Biochemist: The target is a cyclodeaminase/cyclohydrolase domain-containing protein from Sinorhizobium.

Target sequence: MAKNEQAVGAGVAAQALAAAALEMLLWLGHDDVIEEVKSIALHTVNRSIDEASNIDKDRAKDHARHALLALVETIKLKQATDKTRQDRLS

Starting minibinder: QTLAQNAIRNNKELVDENLPGEPMKEIRKQAEEYLDEIEEQVNEFIEEVEEEAEEEDDEEEEELLFNFQINVAVGVSVVVAVIIVVAKRQ

Modelled complex:
Amino acid sequence: MAKNEQAVGAGVAAQALAAAALEMLLWLGHDDVIEEVKSIALHTVNRSIDEASNIDKDRAKDHARHALLALVETIKLKQATDKTRQDRLS
Amino acid sequence: QTLAQNAIRNNKELVDENLPGEPMKEIRKQAEEYLDEIEEQVNEFIEEVEEEAEEEDDEEEEELLFNFQINVAVGVSVVVAVIIVVAKRQ
């Protein structure tokens, strides 16, 4: 039980750094860079899925694409909310 | 060969291929340390989940493993992609 929660936390830790990196890129105004990052990341994930054993590859690729897009959309929503808060303080 | 382990290996290859030489030494080292840390946690988690699956056929644990692997693969792939894109644009 505690070990499973610790391991899930490790997956969350990996994604937390990804979210931070994406957030920095968005605040710097690099929208074209975000699309390049998405393309490179998805290509690597799809290759990794193709090499894996005992996994439904079509399901995994669909989940990975949605997870990547959800991560990017979450960061975009956070940026929009933070900009609204900054506007109110000025 | 699990999805998460394949993703870590493939991202290590990307780091080596895209961040060569002395100018990239420090960022390459930091990327490799990040991937090594995640790899250690991934191996530990997968070993524990596989032991539990052998004892019982648990659909919840199989789904947990699937989601964990997707999250790790996407997370590490985004981090590495950001590093590579930023490094190449400098």

Structural biologist: The complexes are models, and every binding outcome drawn from them is a prediction rather than a measurement.

Biochemist: What does N71A/V74L do in the binder's third helix?

Structural biologist: Predicted binding is about the same. A71 still touches target Q15 but loses the backbone hydrogen bond, which suggests that bond is dispensable. The longer L74 keeps target L68 and trades A64 for A67. The starting design remains the running best.

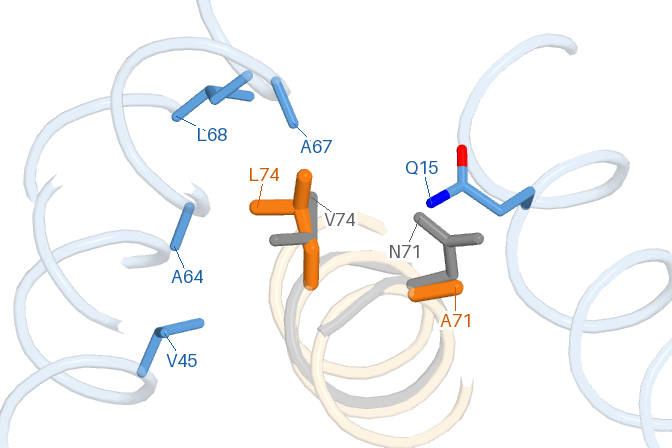
N71A/V74L near target Q15, A64, A67 and L68, with old side chains gray, new ones orange and target residues blue. The close-ups each come from a single predicted structure, whose polar contacts are dashed; the text follows the consensus of the predictions, so the two can differ.

Biochemist: And A81I/V86F, farther along that helix?

Structural biologist: The pair leaves predicted stability essentially unchanged. I81 meets the same nonpolar target residues as alanine: V37, I40 and A41. F86 only grazes target L25 and L28, while binder A7 loses its backbone hydrogen bond to target S48.

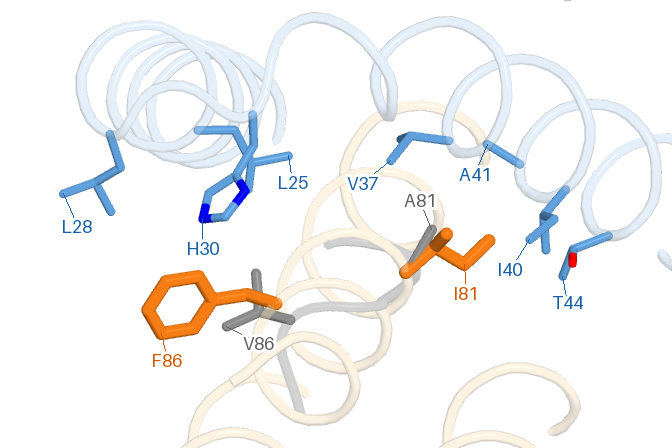
A81I/V86F beside target L25, L28, V37, I40 and A41.

Biochemist: What about F45H/E63K, in the second and third helices?

Structural biologist: It is neither a better nor a poorer predicted binder. Histidine rests against target A7 as phenylalanine does. Reversing the charge at binder position 63 removes a salt bridge to target R59, apparently at little cost.

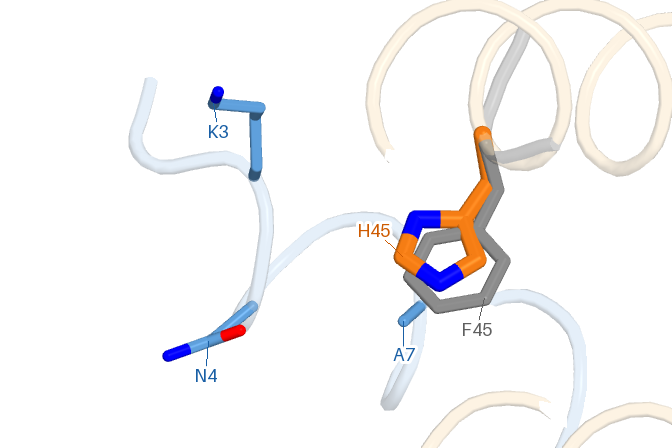
F45H with target K3, N4 and A7.

Biochemist: How does T2Y/R9D fare, near the N-terminus?

Structural biologist: No real change is predicted. Binder T2 only brushes target A52, and tyrosine finds no lasting partner. D9, now acidic, gives up arginine's salt bridge to target E51, so that pairing also seems optional.

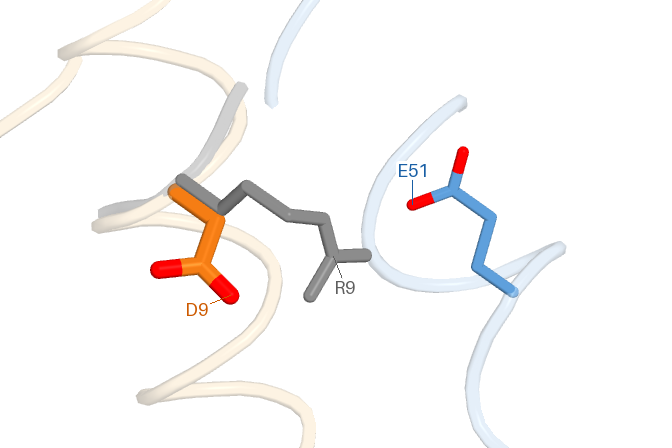
R9D and target E51.

Biochemist: What happens with E48K/N71S?

Structural biologist: The modeled complex is about as stable as before. In the second helix, E48 lies against target K3, whereas the like-charged lysine hardly reaches it. Small S71 sits against target G11 and Q15 without asparagine's hydrogen bond.

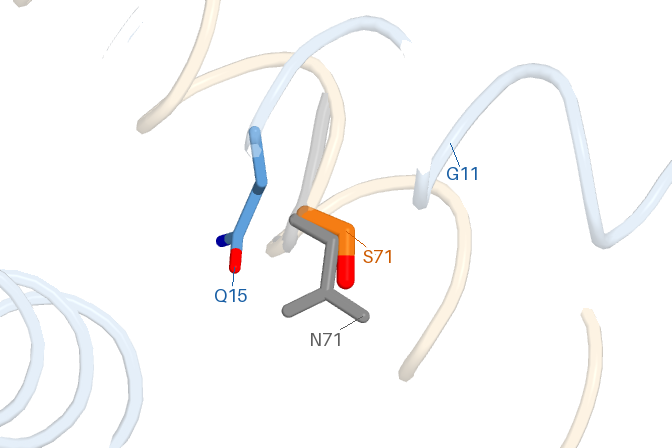
N71S beside target G11 and Q15.

Biochemist: And E52D/N71Y?

Structural biologist: Predicted binding holds level. D52, in the second helix, forms a salt bridge to target K3 that glutamate lacks. Y71 keeps the hydrogen bond to target Q15 and reaches A67. The added contacts bring no evident benefit, and position 71 appears to accept very different sizes.

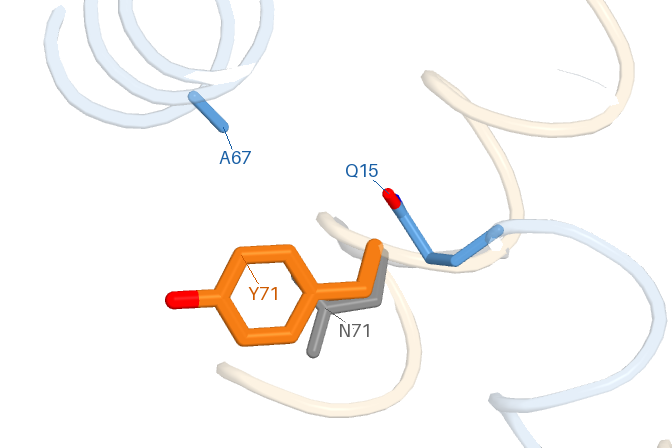
Mutation N71Y with target Q15 and A67.

Biochemist: What comes of E52K/R89F?

Structural biologist: This is a comparable predicted binder. K52 puts a positive charge near target K3. At the end of the third helix, F89 exchanges arginine's salt bridges to target D32 and E36 for contact with H30, while keeping V33. That packing might offset the lost charge pairs.

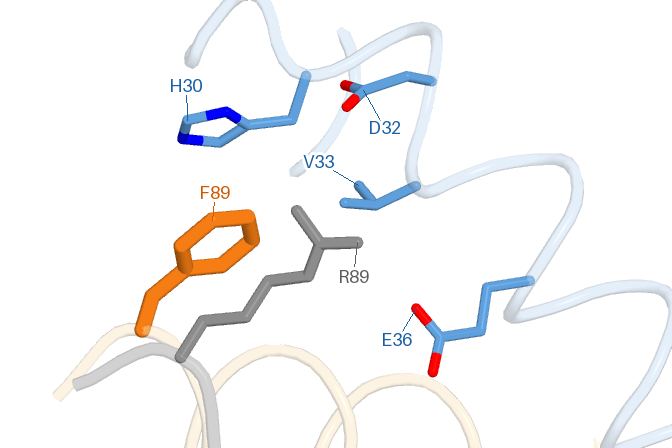
R89F among target H30, D32, V33 and E36.

Biochemist: How about E63L/G75N in the third helix?

Structural biologist: It is predicted neither to stabilize nor to destabilize the complex. Leucine cannot form the salt bridge to target R59. N75 fits against target A14, Q15 and A18, which glycine only skims, but binder N6 loses contact with target E51.

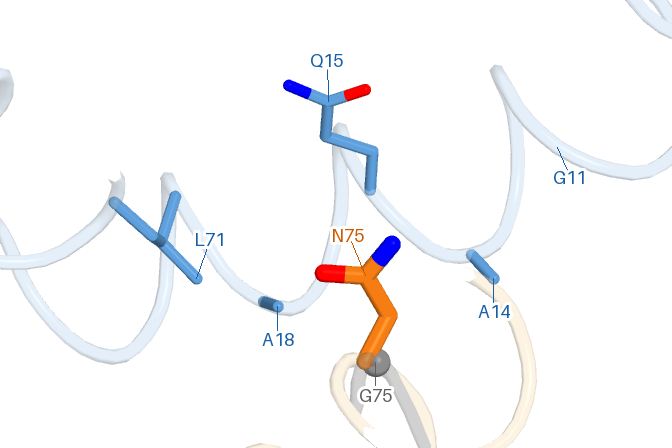
G75N facing target A14, Q15 and A18.

Biochemist: What does L3M/E37A do, in the first and second helices?

Structural biologist: It makes little difference to predicted binding. L3 nestles among target S48, I49 and I55, while methionine keeps only I49. Binder position 37 has no persistent target contact with either side chain.

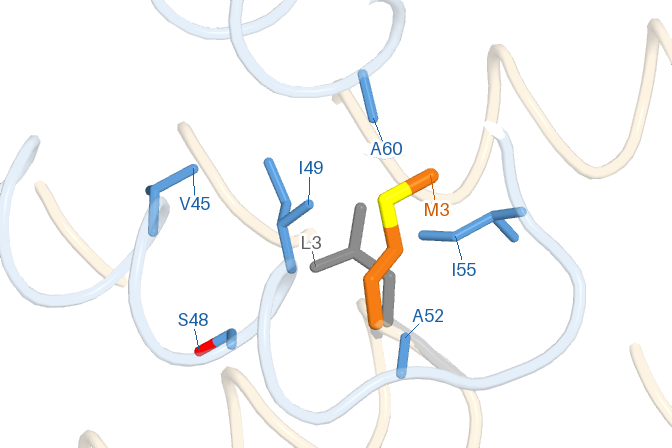
L3M near target S48, I49 and I55.

Biochemist: And G21S/Q41E?

Structural biologist: The prediction stays about the same. Binder position 21 lies in a loop and engages the target in neither form. In the second helix, E41 leans on target A10 just as the similarly shaped glutamine does.

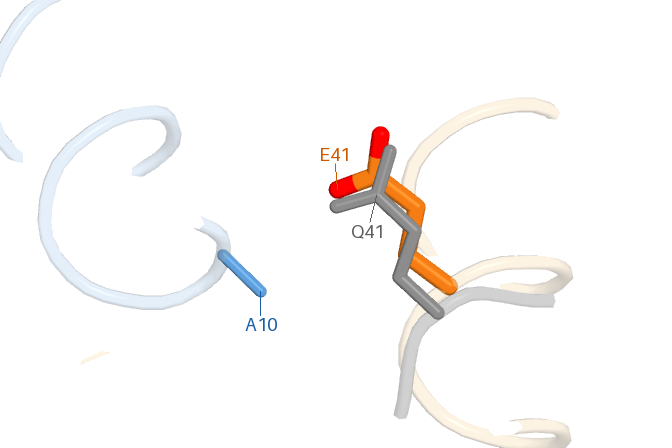
Q41E next to target A10.

Biochemist: What about L3S/R89K, at opposite ends of the binder?

Structural biologist: Predicted stability is similar. S3 retains only target I49, and K89 keeps target V33 but neither of arginine's salt bridges. Binder I70 and V74 pick up target I49 and V45, respectively, which may compensate. None of the mutations so far is carried forward.

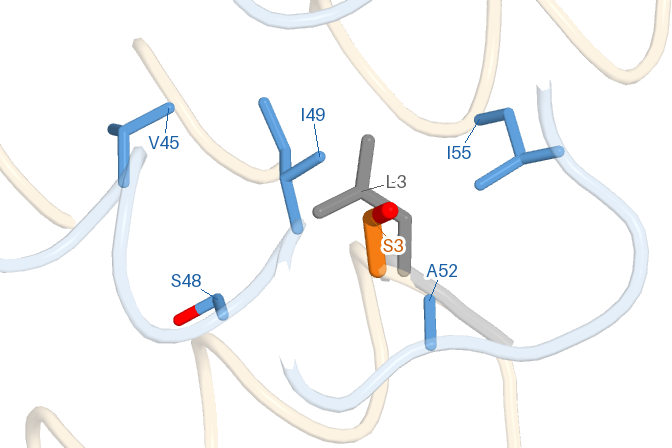
L3S with target S48, I49 and I55.

Biochemist: How does F45I/V49L fare in the second helix?

Structural biologist: It is a better predicted binder and becomes the running best. I45 keeps phenylalanine's contact with target A7. L49 just reaches target N4 and A7, where valine has no stable contact, and binder L64 gains target A7. Aliphatic side chains may fit more snugly around that small alanine, though neither mutation can be credited alone.

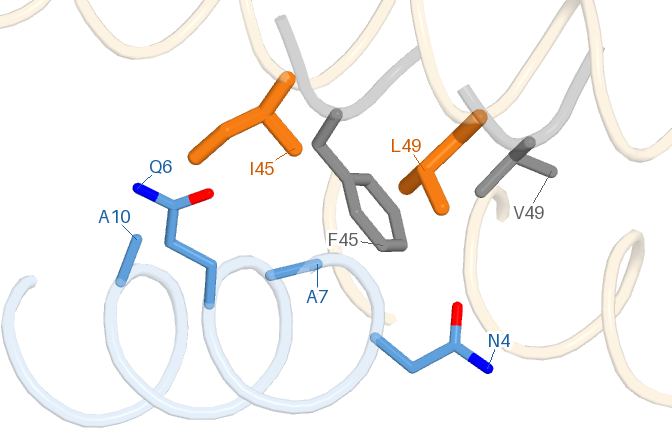
F45I/V49L beside target N4, Q6, A7 and A10.

Biochemist: On that background, what does L64R/A73I do in the third helix?

Structural biologist: The pair is predicted to destabilize the complex, so it is dropped. L64 touches target N4 and A7, but arginine keeps only N4, and a charge may suit this spot poorly. I73 presses against target V45 and I49, where alanine just brushes V45. Binder L3 and A7 lose contacts with target S48, and binder F66 loses target I55, so the extra bulk could be displacing neighbors.

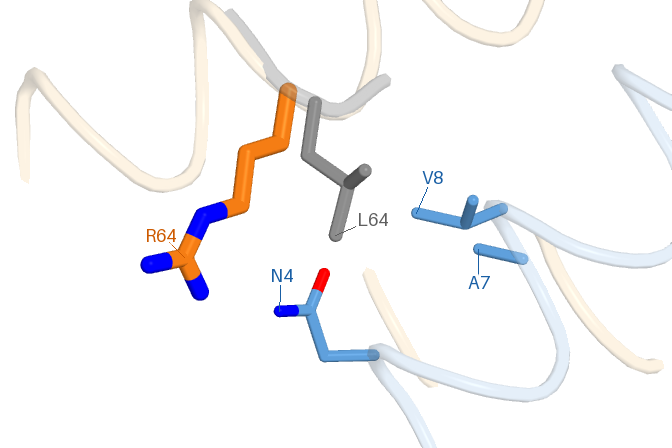
L64R near target N4, A7 and V8.

Biochemist: And L14Y/F68A, in the first and third helices?

Structural biologist: This variant is a poorer predicted binder than the running best. Y14 settles against target I40, whereas leucine lightly touches I40 and T44. F68 covers target A7 and A10, but alanine reaches only A7, and binder L64 loses that residue. Removing the ring plausibly leaves a gap, although the tyrosine may share responsibility.

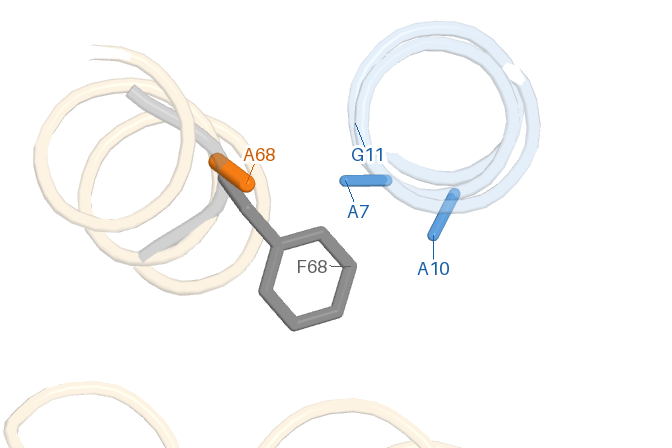
F68A with target A7, A10 and G11.

Biochemist: What happens with N6Q/E13Q in the first helix?

Structural biologist: Predicted binding matches the running best, which stays in place. Binder Q6 touches target S48 and E51 but lacks asparagine's hydrogen bond to the S48 backbone. Q13 replaces the salt bridge to target R47 with a hydrogen bond, so a neutral polar partner seems adequate.

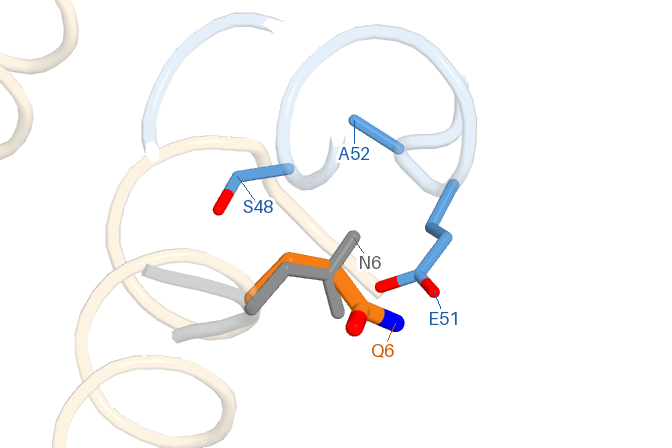
N6Q beside target S48, E51 and A52.

Biochemist: What about L14G/L64M?

Structural biologist: It is predicted to destabilize the complex and is set aside. M64 keeps target N4 and A7 and adds V8, so lost contacts there don't explain it. G14 gives up leucine's light touch on target I40 and T44, and glycine tends to weaken helices. That is a plausible cause, but the two mutations aren't separated.

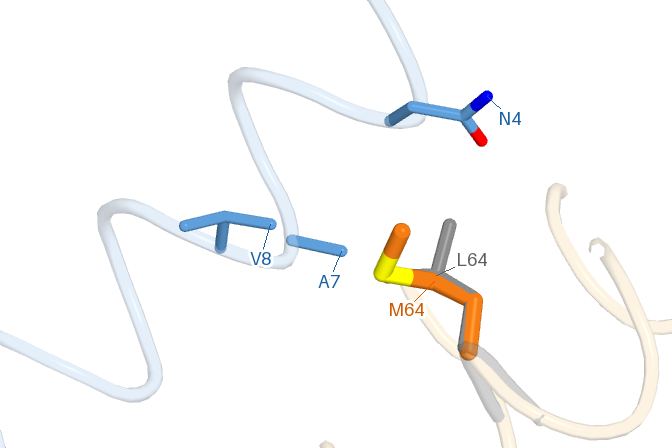
L64M near target N4, A7 and V8.

Biochemist: How does E48D/A81I fare?

Structural biologist: This pair is predicted to stabilize the complex and becomes the running best. The shorter D48 still lies against target K3. In this background A81 touches target V37 and I40, and isoleucine adds A41. Binder A73 and V74 gain target V45, and V86 gains target L28, while binder V82 and V85 lose some contacts. The third helix may be seated better, but A81I brings no predicted gain in its earlier pairing with V86F, so its contribution is uncertain.

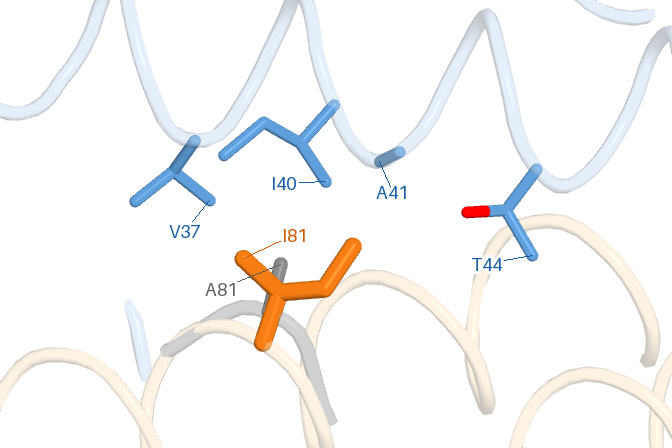
A81I among target V37, I40, A41 and T44.

Biochemist: And from there, I81V/V85M?

Structural biologist: It is an equivalent predicted binder, so the running best stands. V81 reaches target V37, I40 and A41 as isoleucine does, suggesting that either branched side chain serves. M85 trades valine's contact with target V33 for E36.

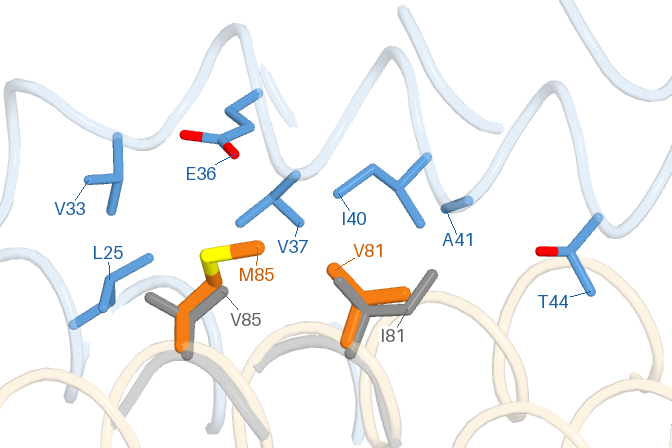
I81V/V85M with target V33, E36, V37, I40 and A41.

Biochemist: Which design is best overall?

Structural biologist: The one carrying F45I/E48D/V49L/A81I. It is a better predicted binder than the starting design, with a confidently modeled interface.

Final sequence: QTLAQNAIRNNKELVDENLPGEPMKEIRKQAEEYLDEIEEQVNEIIEDLEEEAEEEDDEEEEELLFNFQINVAVGVSVVVIVIIVVAKRQ

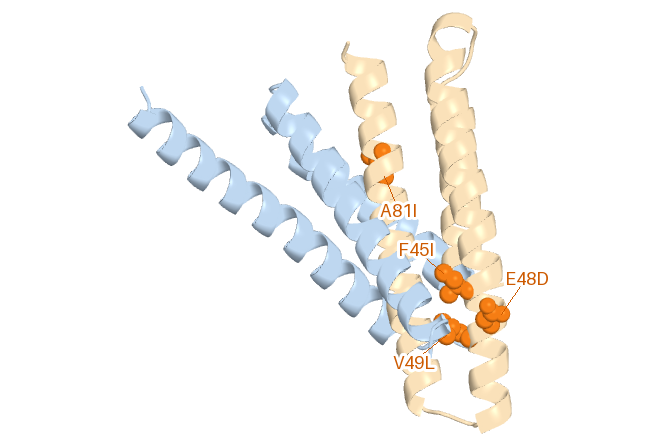
The whole final complex, with the target pale blue, the binder pale orange and side chains that differ from the start as orange spheres.

Biochemist: So what does this target want from a binder?

Structural biologist: The predictions favor a long, mostly nonpolar helical face. Binder F66 and I70 cover target A60 and H63, V74 meets target V45, A64 and L68, and V78, V79 and V82 lie along the target helix from L17 to L25. Most of these are never mutated, so their importance is inferred from contacts. Isoleucine or valine suits binder position 81, against target V37, I40 and A41.

Around target A7, the models favor hydrophobic side chains: binder I45, L49, L64 and F68. On the first helix, binder L14 rests on target T44, and polar N10 hydrogen-bonds to target S48 and E51. Binder position 71 is permissive, and the salt bridges from positions 9, 13, 63 and 89 each appear expendable.

The predictions argue against arginine at 64 with added bulk at 73, and against replacing L14 while shrinking F68 or changing L64, though those penalties all come from paired mutations. Overall, they favor preserving helices and close nonpolar packing over adding charge pairs.